Designing a nanobody against Alba from Nitrososphaerota

The target was Alba, a DNA- and RNA-binding protein from archaea of the Nitrososphaerota. Its site was a largely hydrophobic helical surface, bordered by polar loop residues and lysines.

Target sequence: MLNDETYEPQGHEQTEKSDESIVYIGNDPVMQSALEVLSILGNKKKITIKSKGNSIPNAVAVANIITEKMLNGNSKVEKINLDTDAAAGIGRMTSTIEIILLKI

Starting nanobody (VHH): QVQLQESGGGLVQAGGSLRLSCAASGFTSSALAEGWYRQAPGKEREFVAWILRDGNTVYADSVKGRFTISRDNAKNTVYLQMNSLKPEDTAVYYCARWVEIGGSVYLYWGQGTQVTVSS

In silico complex, binder last:
């Protein structure tokens, strides 16, 4: 059982059209991440952008590029969730963000 | 000296069709995304359609089902087929191109072509 076991869920539903996809924003160039988000919004009405720590500014920049440039007038920020990811061990906390974008 | 040149605009009756073209010249890199925006009098410029490098397309809801974006890579030209035109589609239409140059990404605009839809 090597490699990629994550991906053959039994009963994988075809009705998944939840209109929600998740993209994690790390240290890639912001415009590269924005184009990935735009590609997903070609097929979906909603996307959740997730990021943490030092990558949070990149996630904000991606959301702004989508809503203010790439899909201006046809998208909006639905919700922003701010939280803390507390790793095991005392004193290690990482800020997290979820930005939910809608294509309208 | 890069250039995007729109053509195909004009006056058309409501319910009619037009096909806009955007010819690109002088670019040394392929586009990351190519698209169309429009600006009606007294309004901000707004998104109409994108076609991405992988061929995926994104449309504004107001034009979905009526407009089709396509690309001819051999001619370095992007098209917008506009069907079932409405007076609300009256605007200057601009093509746009996202290009990566030297690791940076740039957005280029054409000069615009007028589309007028009369009732």
């Amino acid at each position: 059982m090597l490699n990629d076991e994550t991906y053959e869920p039994q009963g994988h539903e075809q009705t998944e059209k939840s209109d929600e996809s998740i993209v994690y924003i790390g240290n890639d160039p912001v415009m590269q991440s924005a184009l990935e988000v735009l590609s997903i919004l070609g097929n979906k009405k909603k996307i959740t952008i997730k990021s943490k720590g030092n990558s949070i500014p990149n996630a904000v920049a991606v959301a702004n590029i989508i809503t203010e440039k790439m899909l201006n007038g046809n998208s909006k920020v639905e919700k922003i969730n701010l939280d803390t990811d507390a790793a095991a061990g005392i004193g290690r906390m990482t800020s997290t963000i979820e930005i939910i974008l809608l294509k309208i | 000296q890069v250039q995007l040149q729109e053509s195909g605009g004009g006056l058309v009756q409501a319910g009619g069709s037009l096909r806009l073209s955007c010819a690109a010249s002088g670019f040394t890199s392929s586009a990351l995304a190519e698209g169309w925006y429009r600006q009606a009098p007294g309004k901000e410029r707004e998104f109409v359609a994108w076609i991405l490098r992988d061929g995926n397309t994104v449309y504004a809801d107001s034009v979905k089902g009526r407009f089709t974006i396509s690309r001819d890579n051999a001619k370095n030209t992007v098209y917008l087929q506009m069907n079932s035109l409405k007076p609300e589609d009256t605007a200057v239409y601009y093509c746009a191109r996202w290009v990566e140059i030297g690791g940076s990404v740039y957005l280029y605009w054409g000069q615009g072509t007028q589309v007028t839809v009369s009732s």

Every structure and binding effect described here was computed, and none was measured. Residues are numbered sequentially along each chain, without an antibody numbering scheme.

In the starting design, the binder's CDR1 met target Leu35, CDR2 covered target Leu38, Ser39, Leu41 and Gly42, and CDR3 lay against target Met31. Framework residues Tyr37, Arg45 and Phe47 engaged the target stretch from Lys69 to Asn74. Each candidate was made from and compared with the current lead, initially this design.

1. V58L, in CDR2, was predicted to be tolerated, with no real change, so the lead stayed. Leucine rested against target Leu38, Leu41 and Gly42 just as valine had, and its extra carbon found no new partner.

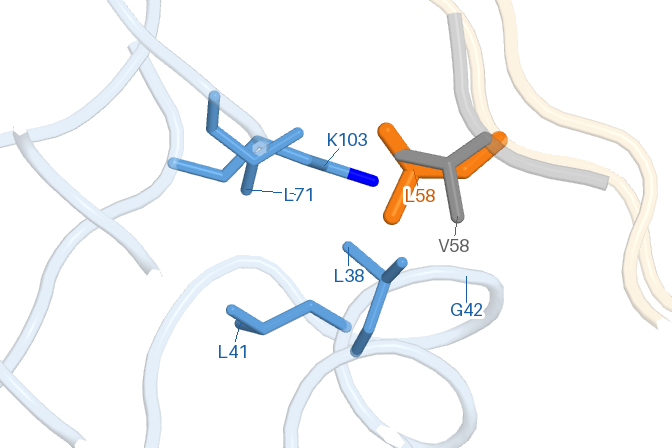
V58L beside target Leu38, Leu41 and Gly42, with the old side chain in gray, the new one in orange and target residues in blue. These views use one predicted model apiece and draw its polar contacts as dashes; some don't hold up in repeat predictions, and the text doesn't count them.

2. L32K/V58G gave a poorer predicted binder. In the lead, CDR1 Leu32 lay against target Leu35, and Val58 against target Leu38, Leu41 and Gly42. The candidate could not be placed reliably. Both substitutions plausibly gave up hydrophobic contact, one by introducing a charge and the other by removing a side chain.

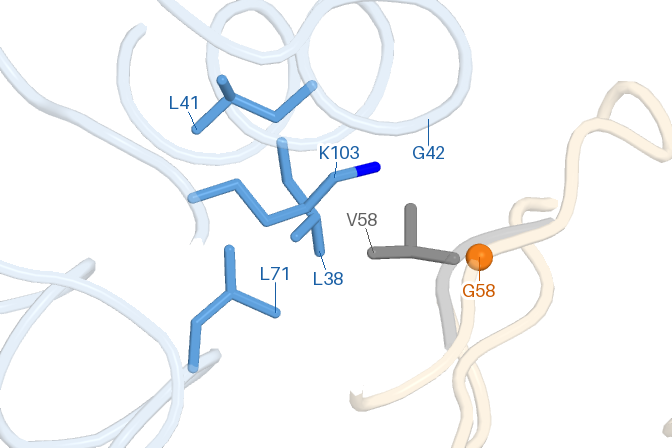
V58G near target Leu38, Leu41 and Gly42, with the candidate laid onto the lead's pose.

3. D54N/V105L was predicted to be damaging. Asp54 in CDR2 had only grazed target Ser39, while Val105 in CDR3 had contacted target Met31. No dependable model of the new complex emerged, and the lost charge could not be separated from the added bulk.

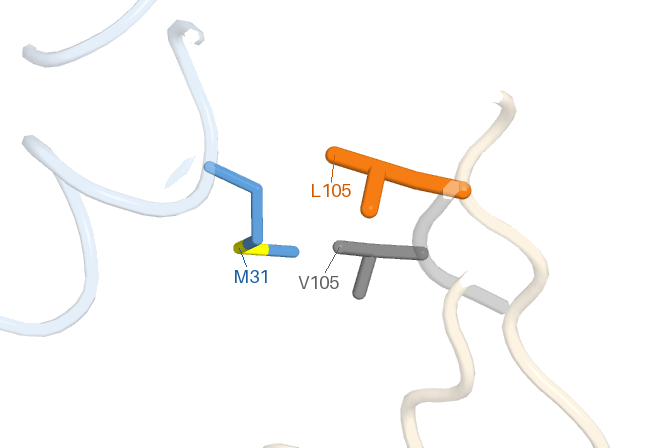
V105L next to target Met31.

4. With L52M/D54H, both in CDR2, the nanobody became a poorer predicted binder. Its Leu52 had sat against target Leu38 and Ser39, with Asp54 at the fringe. Flexible methionine or bulkier histidine might have disturbed this edge, but the candidate's position was too uncertain to tell.

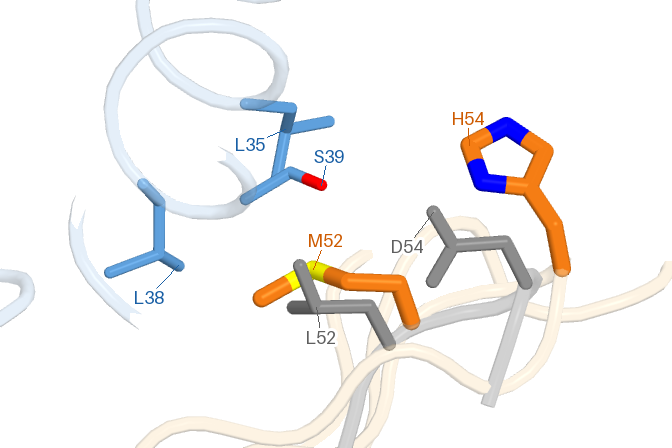
L52M/D54H with target Leu35, Leu38 and Ser39.

5. The prediction for A33R/W50Y was that it would be damaging. Ala33 in CDR1 had brushed target Leu35, and Trp50 in CDR2 had contacted target Leu38 and hydrogen-bonded to the backbone of target Met70. The new binding mode was unresolved. Arginine seemed ill suited to such nonpolar surroundings, although tyrosine could also have contributed.

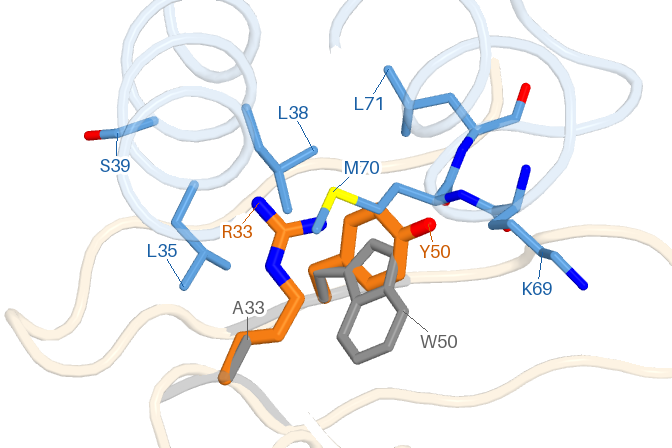
A33R/W50Y laid onto the lead's pose, near target Leu35, Leu38 and Met70.

6. A33N alone produced a poorer predicted binder. Alanine's light contact with target Leu35 gave way to a complex that could not be modelled with confidence. A likely reason was that an amide pays to shed its water and finds little compensation beside hydrophobic side chains.

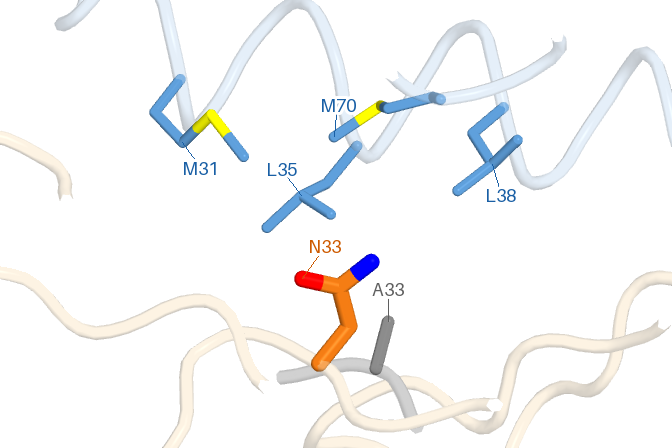
A33N among target Met31, Leu35, Leu38 and Met70.

7. V105H was predicted to be neutral and was not kept. Histidine preserved valine's contact with target Met31, suggesting that this CDR3 position could accept a larger, more polar side chain.

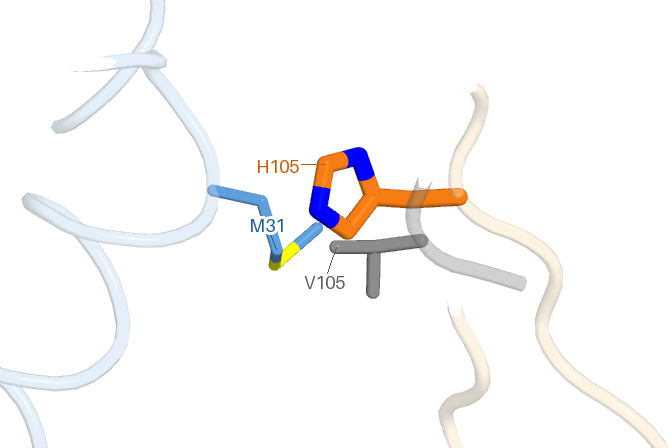
V105H beside target Met31.

8. W98F, in CDR3, was predicted to be tolerated but left the lead unchanged. Phenylalanine retained tryptophan's contact with target Met31 and also reached target Met70. Either aromatic ring apparently suited these methionine-rich surroundings, and the added contact brought no clear gain.

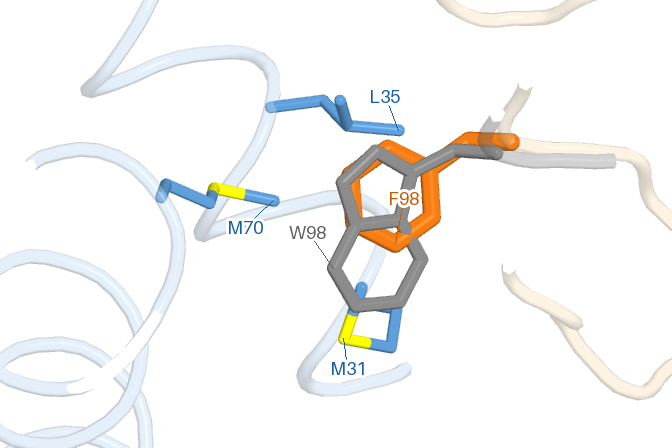
W98F with target Met31, Leu35 and Met70.

9. A33L/V105A was a better predicted binder and became the current lead. Where binder Ala33 had scarcely reached target Leu35, leucine nestled against target Leu35, Leu38 and Met70. Binder Ala105 still met target Met31. Elsewhere, target Lys103 gained a hydrogen bond from the backbone of binder Tyr59 and a salt bridge with binder Asp61, while binder Leu52 lost target Leu38. Filling a hydrophobic gap at position 33 was a plausible explanation, but this pairing could not assign the credit.

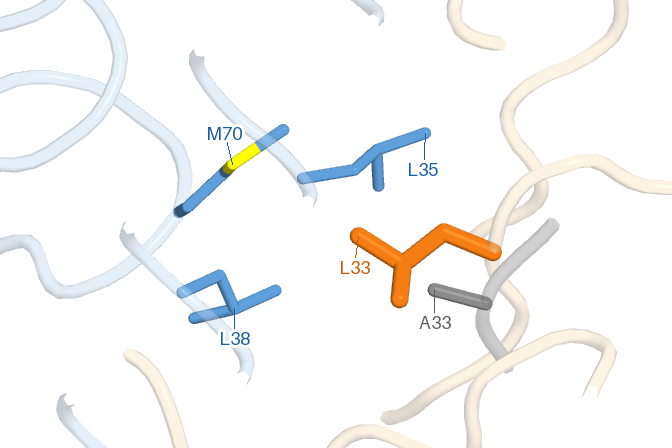
A33L with target Leu35, Leu38 and Met70.

10. T57I/L107E was predicted to be damaging. CDR2 position 57 only skimmed target Gly42 with either residue, and CDR3 position 107 had no lasting partner before or after. Binder Leu33 lost target Leu38, and the backbone of binder Phe47 lost its hydrogen bond to target Asn72. Binder Leu52 regained target Leu38 and binder Asp54 bonded to target Ser39. Any harm therefore seemed indirect.

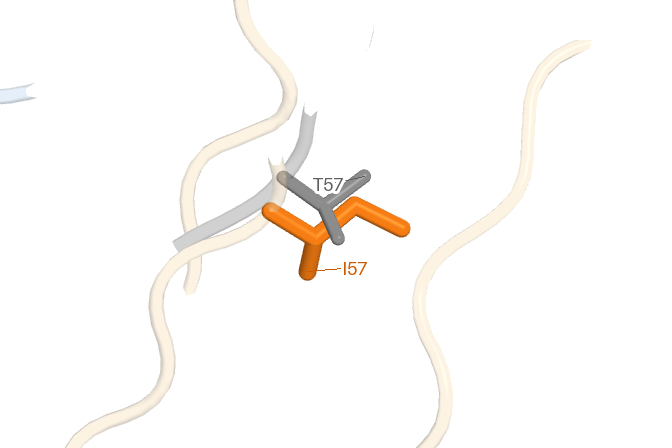
T57I, with no target residue near enough to be drawn.

11. V58T yielded a poorer predicted binder. Valine had fitted against target Leu38 and Gly42, whereas threonine made only glancing contacts. The links from binder Tyr59 and Asp61 to target Lys103 disappeared, although binder Leu52 recovered target Leu38. Because threonine resembles valine in shape, its polar hydroxyl was the probable cause.

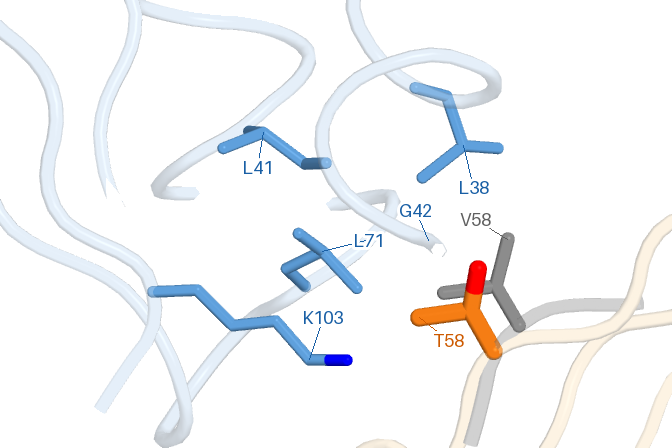
V58T near target Leu38, Gly42, Leu71 and Lys103.

12. W50I was predicted to be advantageous and was carried forward. Isoleucine kept tryptophan's contacts with target Leu38 and Met70 but could not donate its hydrogen bond to the Met70 backbone. Binder Tyr37 now leaned on target Met70, binder Leu52 met target Leu38, and binder Glu46 bonded to target Asn74, while binder Phe47 lost its backbone bond to target Asn72. The smaller side chain may have let its neighbours settle closer, outweighing the lost bonds.

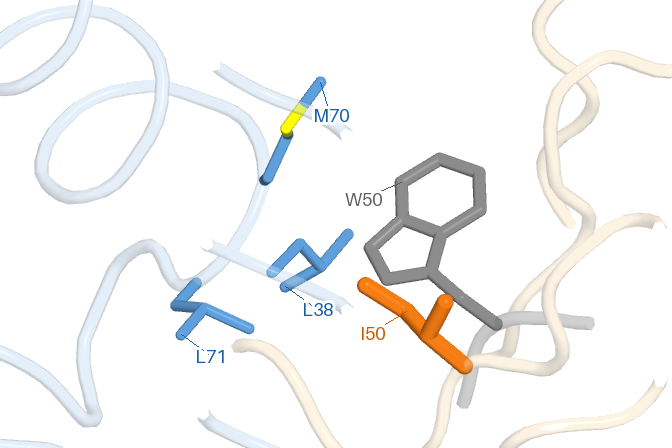
W50I with target Leu38, Met70 and Leu71.

13. T57H made the nanobody a poorer predicted binder. Histidine, like threonine, had only marginal contact with target Gly42, so the contacts did not explain the decline.

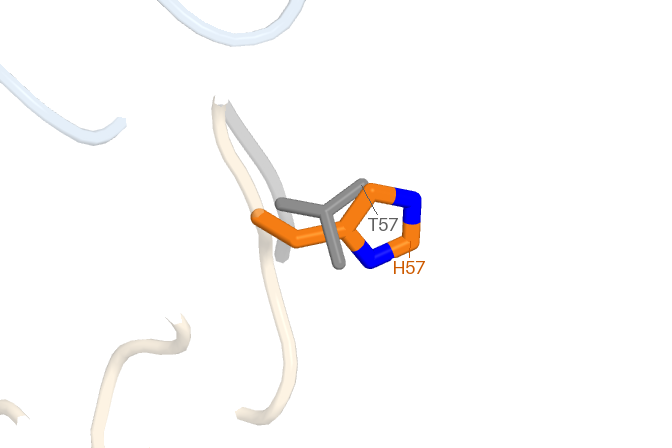
T57H, with no target residue within drawing range.

14. L107E, this time alone, was predicted to be advantageous and entered the current lead. Leucine had lacked a stable partner, whereas glutamate formed a salt bridge with target Lys69. Binder Val58 meanwhile lost target Leu38. An acid near a lysine made electrostatic sense. The result cast suspicion on T57I in candidate 10, though the lead had since acquired W50I.

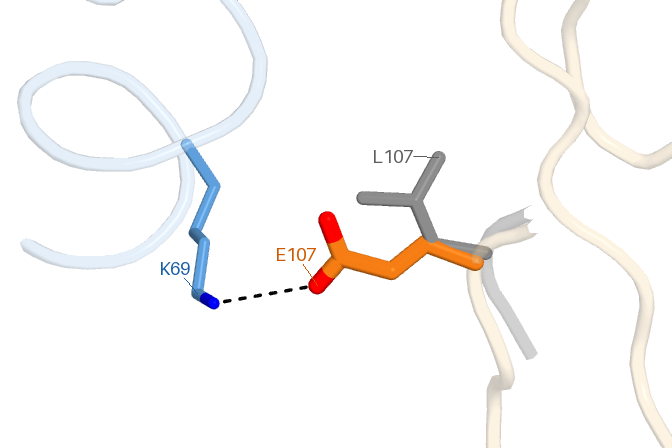
L107E beside target Lys69.

15. A poorer predicted binder resulted from Y59W, in CDR2. Both residues hydrogen-bonded to target Lys103 through their backbone, leaving no visible reason at the interface for the cost of the larger ring.

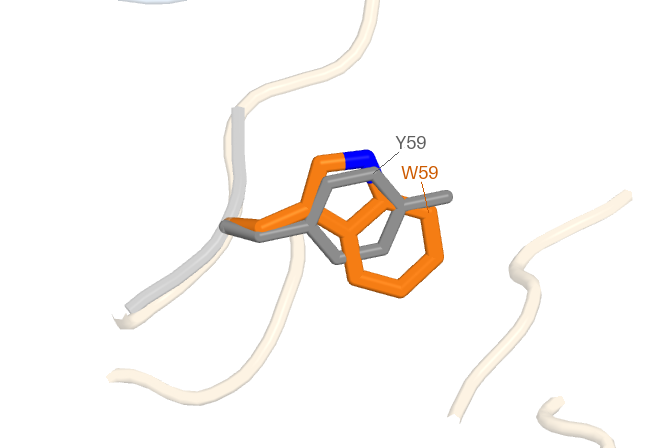
Y59W, with no target residue close enough to appear.

16. V58F was predicted to be severely damaging. Valine had contacted target Leu41, Gly42 and Lys103, while phenylalanine lay on target Leu38 and Gly42. Binder Leu52 and Asn56 both lost target Ser39, and binder Phe47 lost its backbone bond to target Asn74. New contacts from binder Asp54 to target Ser39 and binder Trp98 to target Met31 did not compensate. The bulky ring probably disturbed the seating of CDR2.

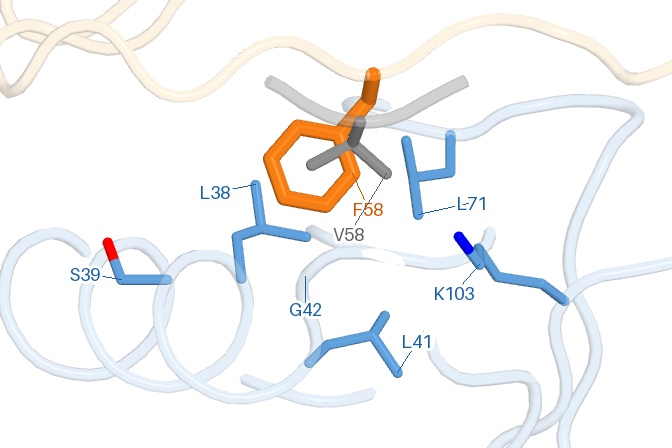
V58F among target Leu38, Ser39, Leu41, Gly42 and Lys103.

17. E107D was predicted to be tolerated, with no clear difference, and the lead kept glutamate. The shorter aspartate lost the salt bridge to target Lys69 and held no other steady contact. This suggested that negative charge in the area, or simply the removal of leucine, mattered more than the bridge itself.

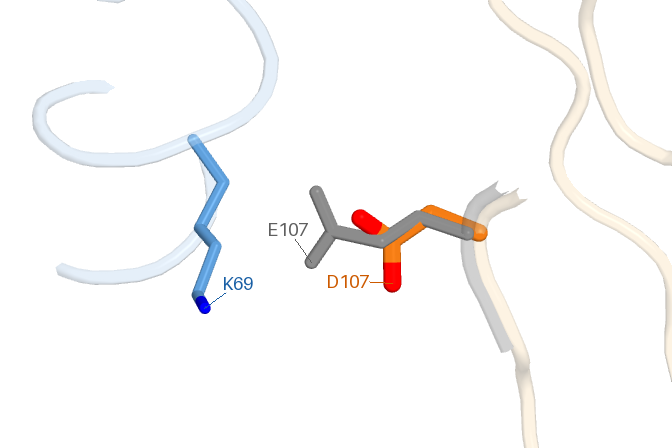
E107D beside target Lys69.

18. V58I was a poorer predicted binder. Like phenylalanine, isoleucine contacted target Leu38 and Gly42 and gave up valine's contacts with target Leu41 and Lys103. Even one added carbon seemed awkward here, although leucine had been tolerated in the starting design, so branching or the surrounding substitutions may have mattered.

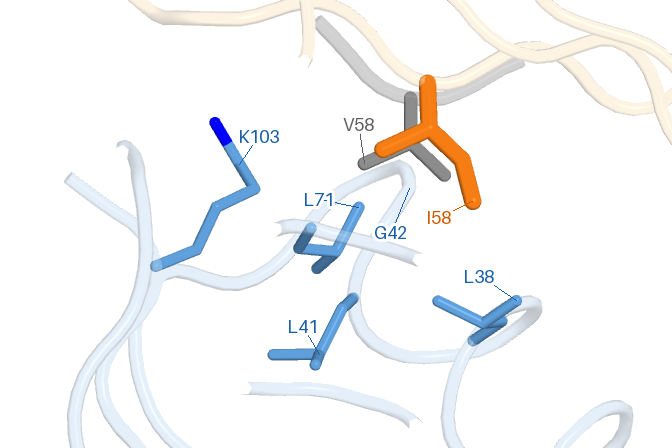
V58I near target Leu38, Leu41, Gly42 and Lys103.

19. L33Q gave a far poorer predicted binder. Glutamine kept leucine's contact with target Met70 but lost target Leu35, while binder Val58 regained target Leu38. Since the two side chains are similar in size, the result pointed to a need for hydrophobic character at this CDR1 position, consistent with the asparagine and arginine candidates.

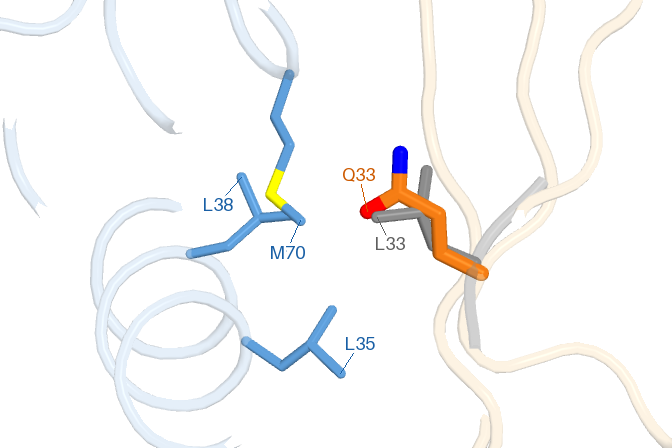
L33Q with target Leu35, Leu38 and Met70.

The best design was candidate 14, which carried A33L/W50I/V105A/L107E. It was a far better predicted binder than the starting nanobody, and its interface was modelled with confidence.

Final sequence: QVQLQESGGGLVQAGGSLRLSCAASGFTSSALLEGWYRQAPGKEREFVAIILRDGNTVYADSVKGRFTISRDNAKNTVYLQMNSLKPEDTAVYYCARWVEIGGSAYEYWGQGTQVTVSS

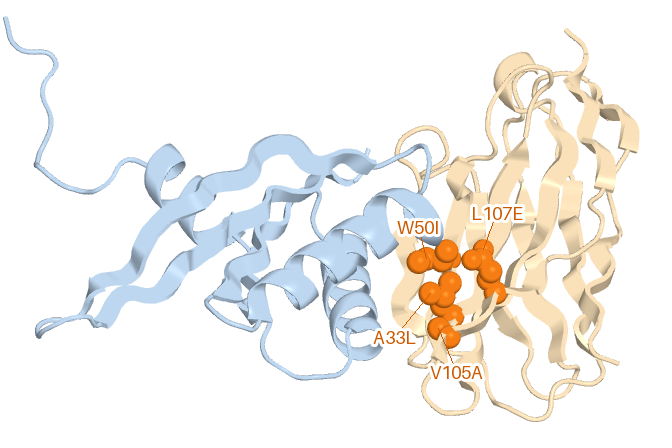
The whole final complex, with the target in pale blue, the binder in pale orange and the side chains that differ from the start as orange spheres.

For this target, the predictions favored aliphatic side chains over the helical patch. Binder Leu32 and Leu33 covered target Leu35, with Leu33 also reaching target Met70, and binder Ile50 and Leu52 covered target Leu38. At binder position 58, beside target Leu41, Gly42 and Lys103, nothing tried surpassed the small, nonpolar valine. CDR3 near target Met31 seemed more permissive, accepting phenylalanine at position 98 and valine, histidine or alanine at 105.

Around this core, the favored design used framework Tyr37, Arg45, Phe47 and Ala60 to hold the target segment from Met70 to Asn74. Binder Asn56 hydrogen-bonded to target Ser39, and the Tyr59 backbone to target Lys103. Acidic residues complemented the basic rim, with binder Asp61 facing target Lys45 and Lys103, and binder Glu107 facing target Lys69, although aspartate at 107 served about as well.

The predictions disfavored polar side chains at binder position 33 and threonine, isoleucine or especially phenylalanine at 58. They also favored leaving binder Thr57 and Tyr59 alone, even though the contacts did not reveal why.